# Substitutions in a minibinder against an Actinomycetes DDE-type recombinase

The target is a DDE-type integrase/transposase/recombinase from Actinomycetes.

Target sequence: MPGVITIYDFTHCRGLPSWCAIAVMDVVSRCWLATVVSPEATSTQVEVVCTRALHVLGKAHLLDDEAFLAELRGGQVPDHDEFPVLLALSDNGPQMTSSATRVFMAGARIVQHFGRPRTPNDQA

Starting binder: SFDAEYRAMSLKELSRAMRALYRKIKADNGGDTHSPDVKVSPEDNRKMDRLNELIMEKLLALQ

Backbone model:
């Protein structure tokens, strides 16, 4: 059974300068796993915050490209692929639906579900 | 079409299909998938979305 996380995008456009926060919460424990604060809310920030969340969860080994490449070079795909490691719930904002984010999630064995409404406007 | 093919797959087969798609996209980008400029065809984007949906459906059925 994969873990379940929610990814929140908090965009603050009031005052100067503007800033953004992206945060990841574990749904079961309700613990905040990671937060990144940046003047930008792009796929790069999503990748950073999810990588940090994987570290907190003890799952960062799944990001090891060398282990993945070693399997490919040896011609061996595991007898079965592992199930997804995480289910990620988020809104469908541009940084969450970008091609770069989708590719990162696929590589990290994270299945995306876009059922959560965008949060920032509701927080005003 | 890929939709009928994916709908016939088990959870294990869907997971392998997502891994295979990721490897194809990585190869299409010269091994670099961490760039914000990663190139993904509209068809491959649709495949990733569909695989996510079907994997989610099968996981929910296990609970």

All structures and binding effects here are computed estimates, and none was measured.

## 1. R16K/D32G

Compared with the starting binder, R16K/D32G produced looser predicted binding. Binder R16, in helix 2, had only grazed target V77, and lysine made no lasting contact. Loop position 32 stayed off the target, but nearby binder H34 lost its hydrogen bond and packing with target E47, perhaps because glycine loosened the loop. Neither substitution was kept.

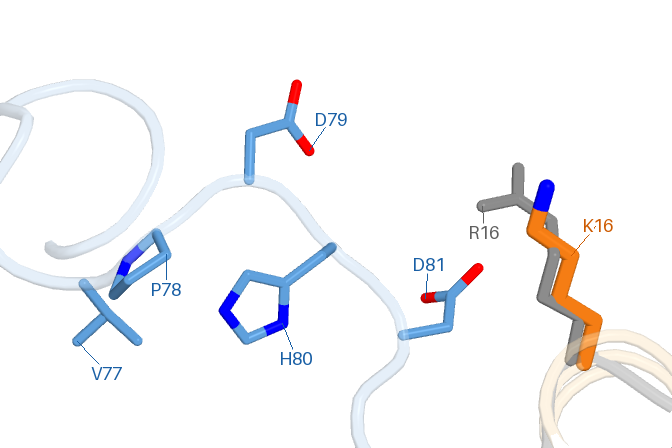
R16K near target residues V77 to D81, with the old side chain gray, the new one orange and the target's residues blue. These views use one predicted model apiece and draw its polar contacts as dashes; a bond that most other predictions lack is treated as absent in the text.

## 2. S15Q/N45H

The predicted effect of S15Q/N45H on binding was positive. In helix 2, serine had scarcely reached target F83, whereas glutamine lay against target E82, F83 and P84. In helix 3, histidine kept asparagine's hydrogen bond to target S99, added one to target R102 and packed against both. Both larger side chains plausibly helped, and the pair was carried forward.

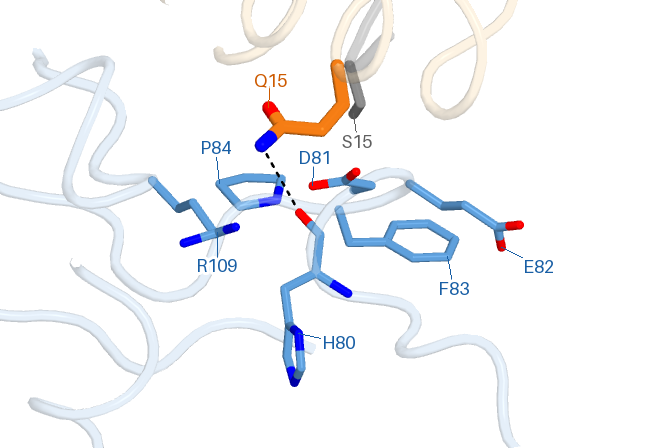
S15Q beside target E82, F83 and P84.

## 3. K26E/L59I

With K26E/L59I, modelled binding got better. Position 26 in helix 2 had no stable contact just before or after the change. In helix 3, I59 retained leucine's contacts with target P2 and P84 and also reached L87, suggesting a better fit to this hydrophobic patch. Binder K12 and R16 engaged target D81, although some helix 3 packing was lost. This became the best design so far.

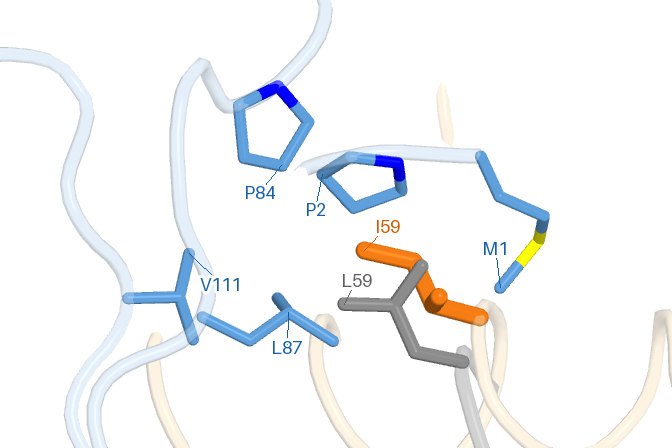
L59I among target P2, P84 and L87.

## 4. R23N/V40Q

The R23N/V40Q variant was expected to bind much more weakly than the best design so far. Shortening R23 in helix 2 removed its salt bridge to target D65, and binder R19 and R16 lost their bridges to target D65 and D81. Loop residue Q40 added a hydrogen bond to target S99, which apparently could not compensate.

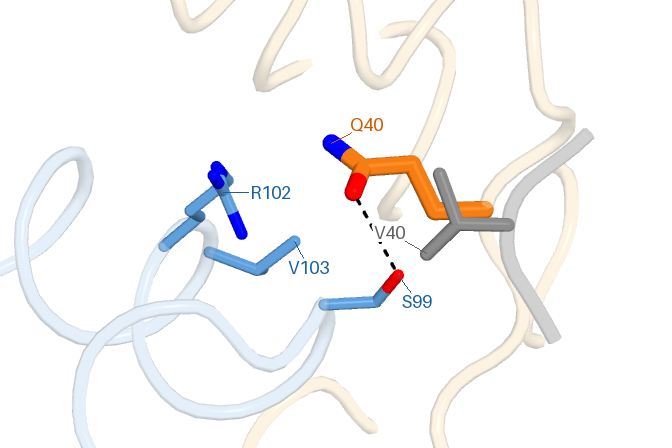
V40Q near target S99, R102 and V103.

## 5. R16Y/P36Y

The computed consequence of R16Y/P36Y was greatly weakened binding. Uncharged tyrosine could not replace the salt bridge from binder R16 to target D81. In the loop, Y36 only brushed target S43, T44 and A100, as proline had, while binder H34 let go of target E47. Proline's rigidity may have helped position that loop.

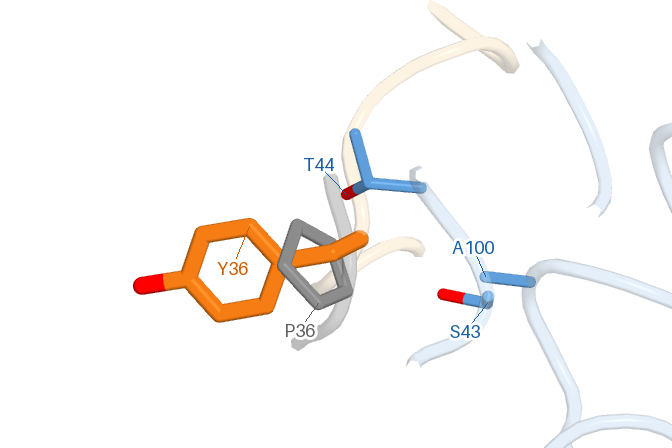
P36Y near target S43, T44 and A100.

## 6. H34K/S35Y

In the prediction, H34K/S35Y strongly disfavored complex formation. Binder H34 had packed and hydrogen-bonded with target E47, but lysine made no stable contact despite its complementary charge. Y35 lost serine's faint touch on target A100. Helix 2 also traded contacts, giving up target D81 and A106 for L72, V77 and F83.

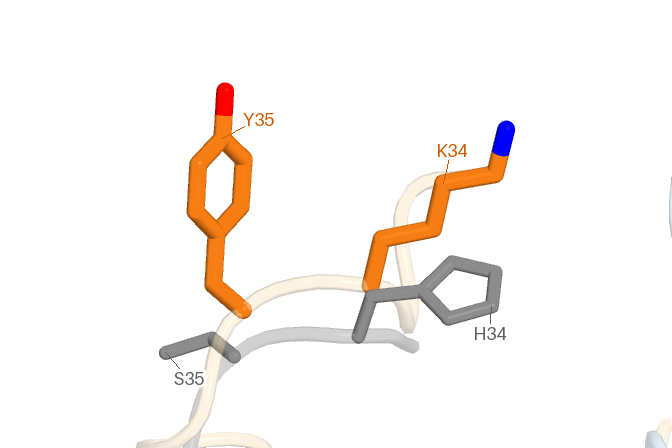
H34K/S35Y, with the old binder laid onto the new pose and no target residue close enough to draw.

## 7. K12Y/P36S

Relative to the best design so far, K12Y/P36S produced far looser predicted binding. In helix 2, tyrosine leaned on target H80, whereas lysine had leaned on D81. S36 remained as marginal to the interface as proline. These small contact changes did not explain so large a drop, though losing a positive charge beside an acidic target loop may have mattered.

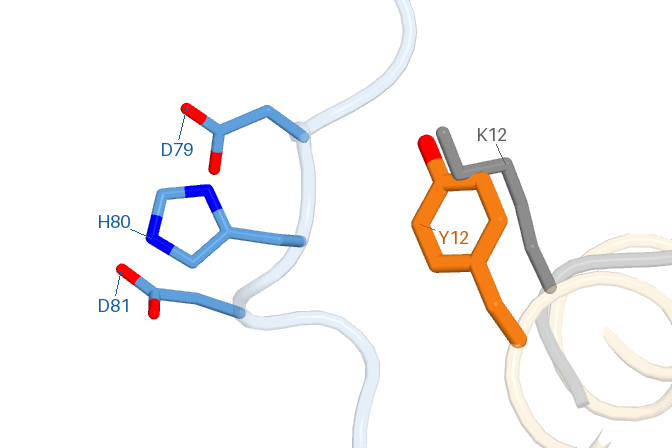
K12Y beside target D79, H80 and D81.

## 8. R19K/M48Q

The modelled effect of R19K/M48Q was about neutral. Binder R19, in helix 2, had bridged to target D65 and hydrogen-bonded to the backbone of target A106 and G107. The pose shifted, and lysine instead paired with target E71 and rested on F68 and L72. In helix 3, Q48 gave up methionine's packing on target V103 but hydrogen-bonded to the target R102 backbone. Gains seemingly offset losses, and the variant was not kept.

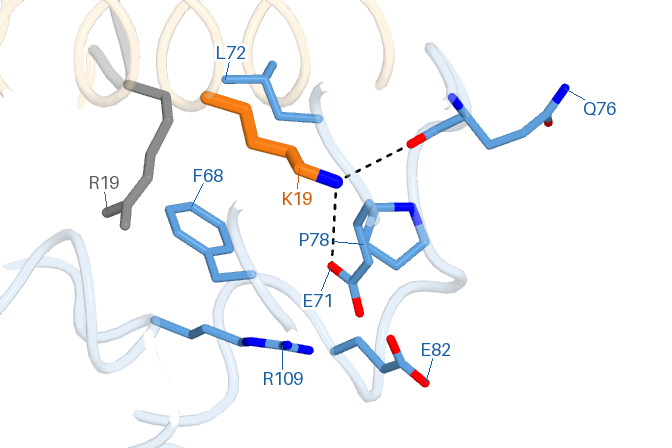
R19K near target F68, E71 and L72.

## 9. R19K/I55K

When it came to R19K/I55K, predicted binding got much worse. K19 kept the bridge to target D65 and touched F68, but lost arginine's backbone hydrogen bonds. Binder K12 and R16 also released target D81. In helix 3, K55 still packed on target V111, placing a charge against a hydrophobic side chain. Since R19K had been tolerated alongside M48Q, I55K was the likelier culprit, though it was not tried alone.

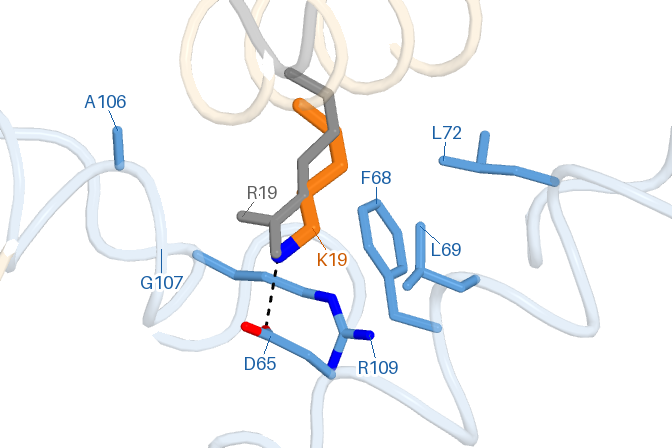
R19K near target D65, F68, A106 and G107.

## 10. Q15K/N52Q

The Q15K/N52Q variant was expected to bind far more weakly, and no reliable pose emerged. Binder Q15 had packed on target F83 and P84 and hydrogen-bonded to the target E82 backbone, while binder N52, in helix 3, had rested on target V111. Lysine may have suited the nonpolar F83 and P84 poorly, or the longer glutamine may have crowded V111.

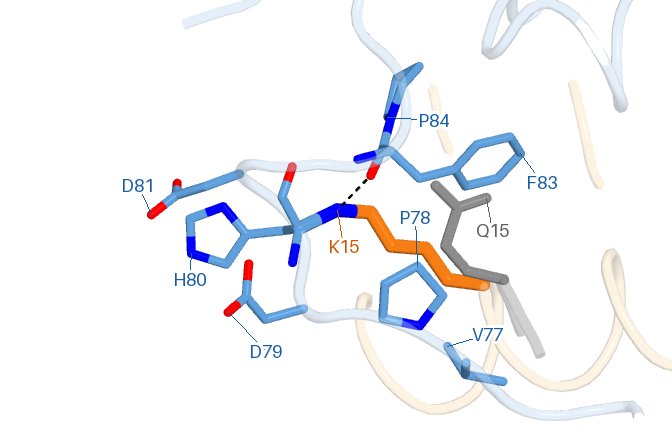
Q15K near target D81, F83 and P84.

## 11. Q15L/I25S

The predicted consequence of Q15L/I25S was strengthened binding. Leucine gave up glutamine's hydrogen bond but packed on target E82, F83 and P84, a plausible match for the two nonpolar rings. S25, in helix 2, still touched target V103 as isoleucine had. Binder R19 gained a salt bridge to target E82, and binder K12 moved from target D81 to the D79 backbone. Both substitutions were carried forward.

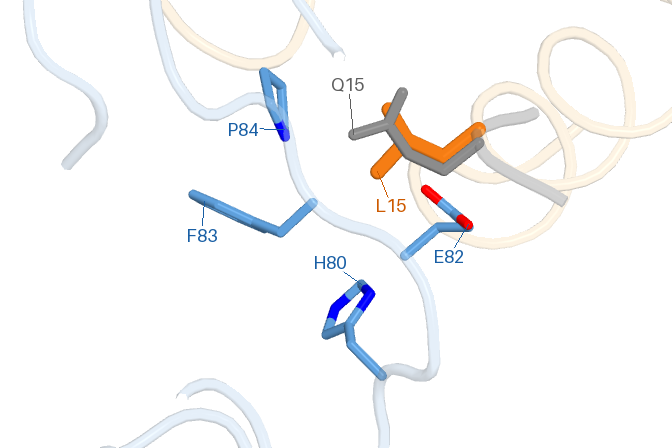
Q15L against target E82, F83 and P84.

## 12. H45D/I59A

H45D/I59A was computed to strongly disfavor complex formation, leaving no trustworthy pose. The variant removed the histidine that bonded to target S99 and R102 and trimmed the isoleucine that covered target P2, P84 and L87. Aspartate might have paired with R102, but shrinking both ends of helix 3's contact face probably cost too much packing.

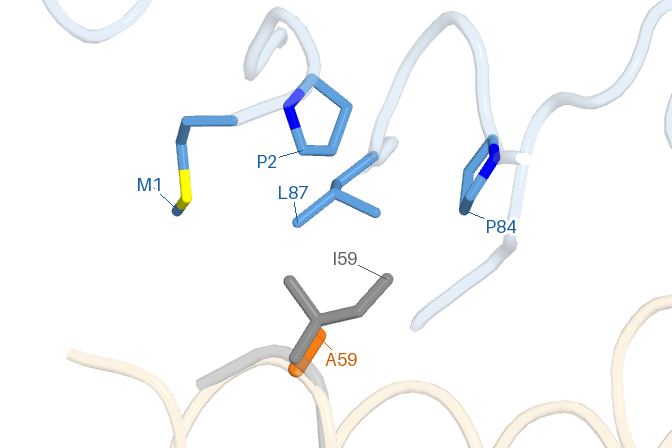
I59A near target P2, P84 and L87, with the variant laid onto the earlier design's pose.

## 13. M48D/I59E

Against the best design so far, M48D/I59E produced much looser predicted binding, with no dependable placement. Binder M48 had lain against target R102, and binder I59 against the hydrophobic patch at target L87. Burying carboxylates is costly, which offered a likely explanation, particularly at position 59.

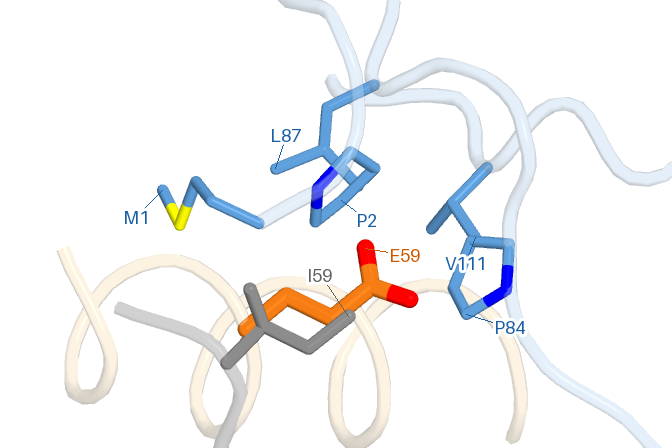
I59E near target P2, P84 and L87, with the variant laid onto the earlier design's pose.

## 14. K12Y/Y22T

The computed effect of K12Y/Y22T was strongly negative, and the pose was uncertain. Binder K12 had touched target H80 and hydrogen-bonded to the D79 backbone. Binder Y22, in helix 2, had spread across target V103, A106 and G107, a flat surface that threonine was probably too small to cover. K12Y had also been in an earlier poor variant, so either could have been responsible.

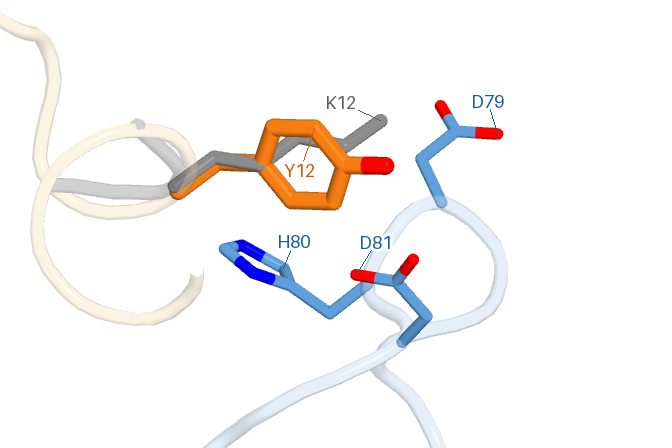
K12Y near target D79, H80 and D81, with the variant laid onto the earlier design's pose.

## 15. L15K/I59V

With L15K/I59V, modelled binding got far worse. K15 hydrogen-bonded to the target F83 backbone but lost leucine's packing on target E82 and P84. V59, one carbon shorter, no longer reached target L87. Binder K12 and R16 also lost their polar links to target D79 and D81. Thinner packing on both sides of target P84 was a plausible cause.

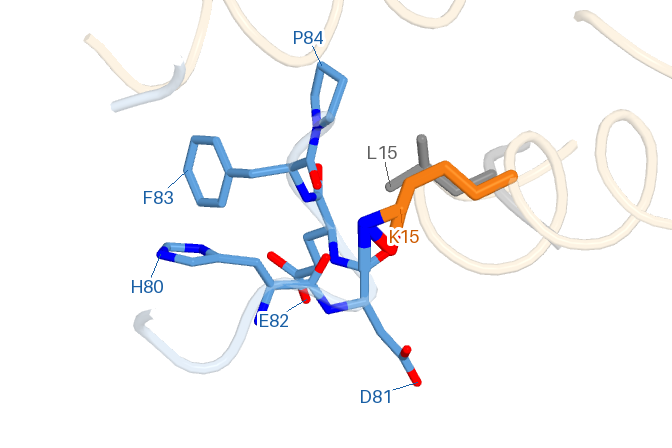
L15K beside target E82, F83 and P84.

## 16. P36W/V38A

The P36W/V38A variant was predicted to bind much more weakly and could not be placed reliably. Binder V38 had packed on target A100 and V103 from the loop, and alanine offered less surface. P36 had hardly touched the target, yet every variant replacing it fared badly, consistent with a role in shaping the loop.

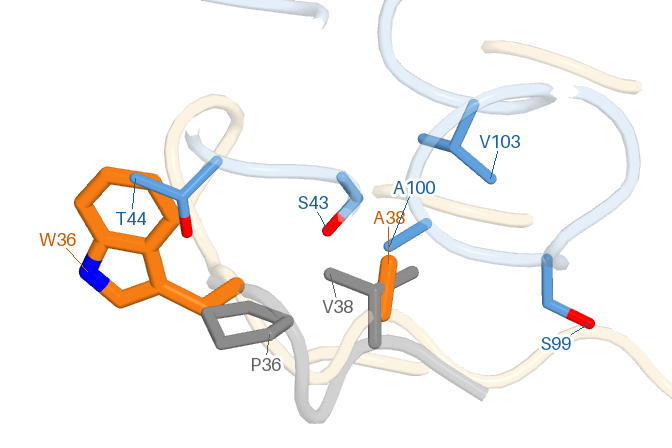
P36W/V38A near target S43, T44, A100 and V103, with the variant laid onto the earlier design's pose.

## 17. V40I/I55V

The expected consequence of V40I/I55V was sharply weakened binding, without a credible pose. Binder V40 had rested on target S99, and binder I55 on target V111. Adding a carbon at one site and removing one at the other was chemically mild, and the earlier contacts did not explain the size of the effect.

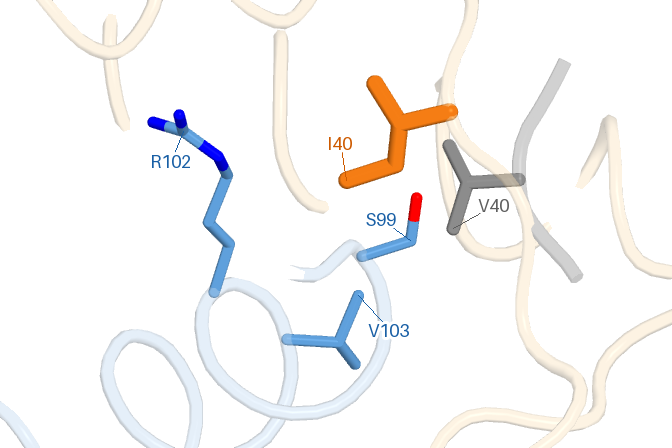
V40I near target S99, R102 and V103.

## 18. S25F/M56V

S25F/M56V disfavored complex formation in the prediction. F25 touched target V103 just as serine had, finding no new partner for its ring. In helix 3, V56 kept target V111 and H113 but fell short of L87, which methionine had reached. Binder H45 and N52 lost packing too, so reduced contact along helix 3 may have accounted for the decline.

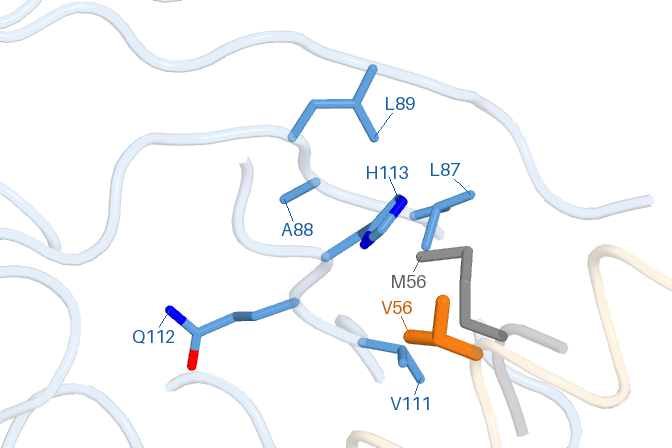
M56V near target L87, V111 and H113.

## 19. R19K/M56R

Compared with the best design so far, R19K/M56R produced far looser predicted binding, and no convincing pose. Binder R19 had linked target D65, E82, A106 and G107, a network that lysine's single amino group was unlikely to reproduce. R56 put a charge where methionine had met target L87, V111 and H113. Given the earlier neutral variant containing R19K, that charge was a reasonable suspect.

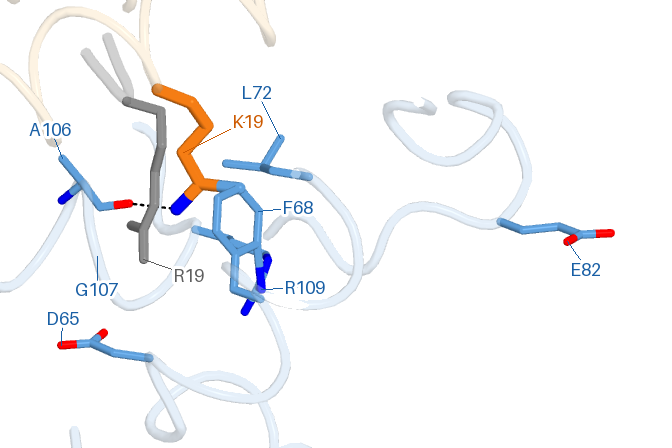
R19K near target D65, E82, A106 and G107.

## What the predictions favor for this target

The best design overall came from variant 11 and carried S15L/I25S/K26E/N45H/L59I. Its predicted binding was far better than the starting binder's, and its modelled interface was confident.

Final binder: SFDAEYRAMSLKELLRAMRALYRKSEADNGGDTHSPDVKVSPEDHRKMDRLNELIMEKILALQ

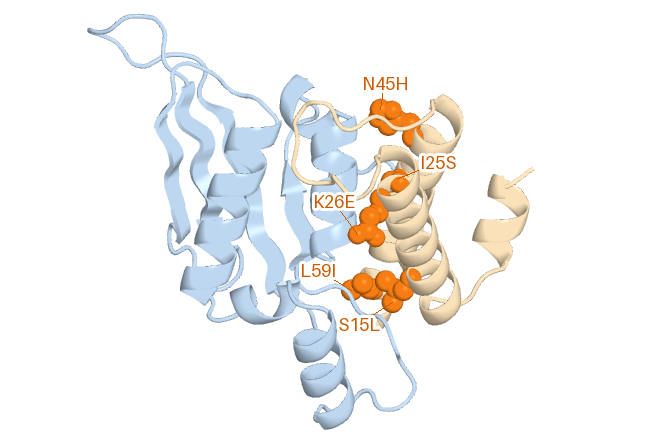
The final complex, with the target pale blue, the binder pale orange and side chains that differ from the start as orange spheres.

Because substitutions came in pairs, preferences at single positions remain inferences. The predictions favored hydrophobic side chains with enough reach: binder L15 on target F83 and P84, I59 on target P2, P84 and L87, and M56 and I55 on target V111. Binder Y22 supplied a broad ring over target V103, A106 and G107, while a small serine sufficed at binder position 25.

Around this packing, the favored design set binder R16, R19 and R23 against the target's acidic D81, E82 and D65, with binder K12 at the target D79 backbone. Binder H45 and D49 held target R102, and binder H34 hydrogen-bonded to target E47 from a loop best left with P36, V38 and V40.

The predictions argued against charges at binder positions 15, 55, 56 and 59, against shortening the side chains that reached target L87, and against removing the positive charges facing the target's acidic residues.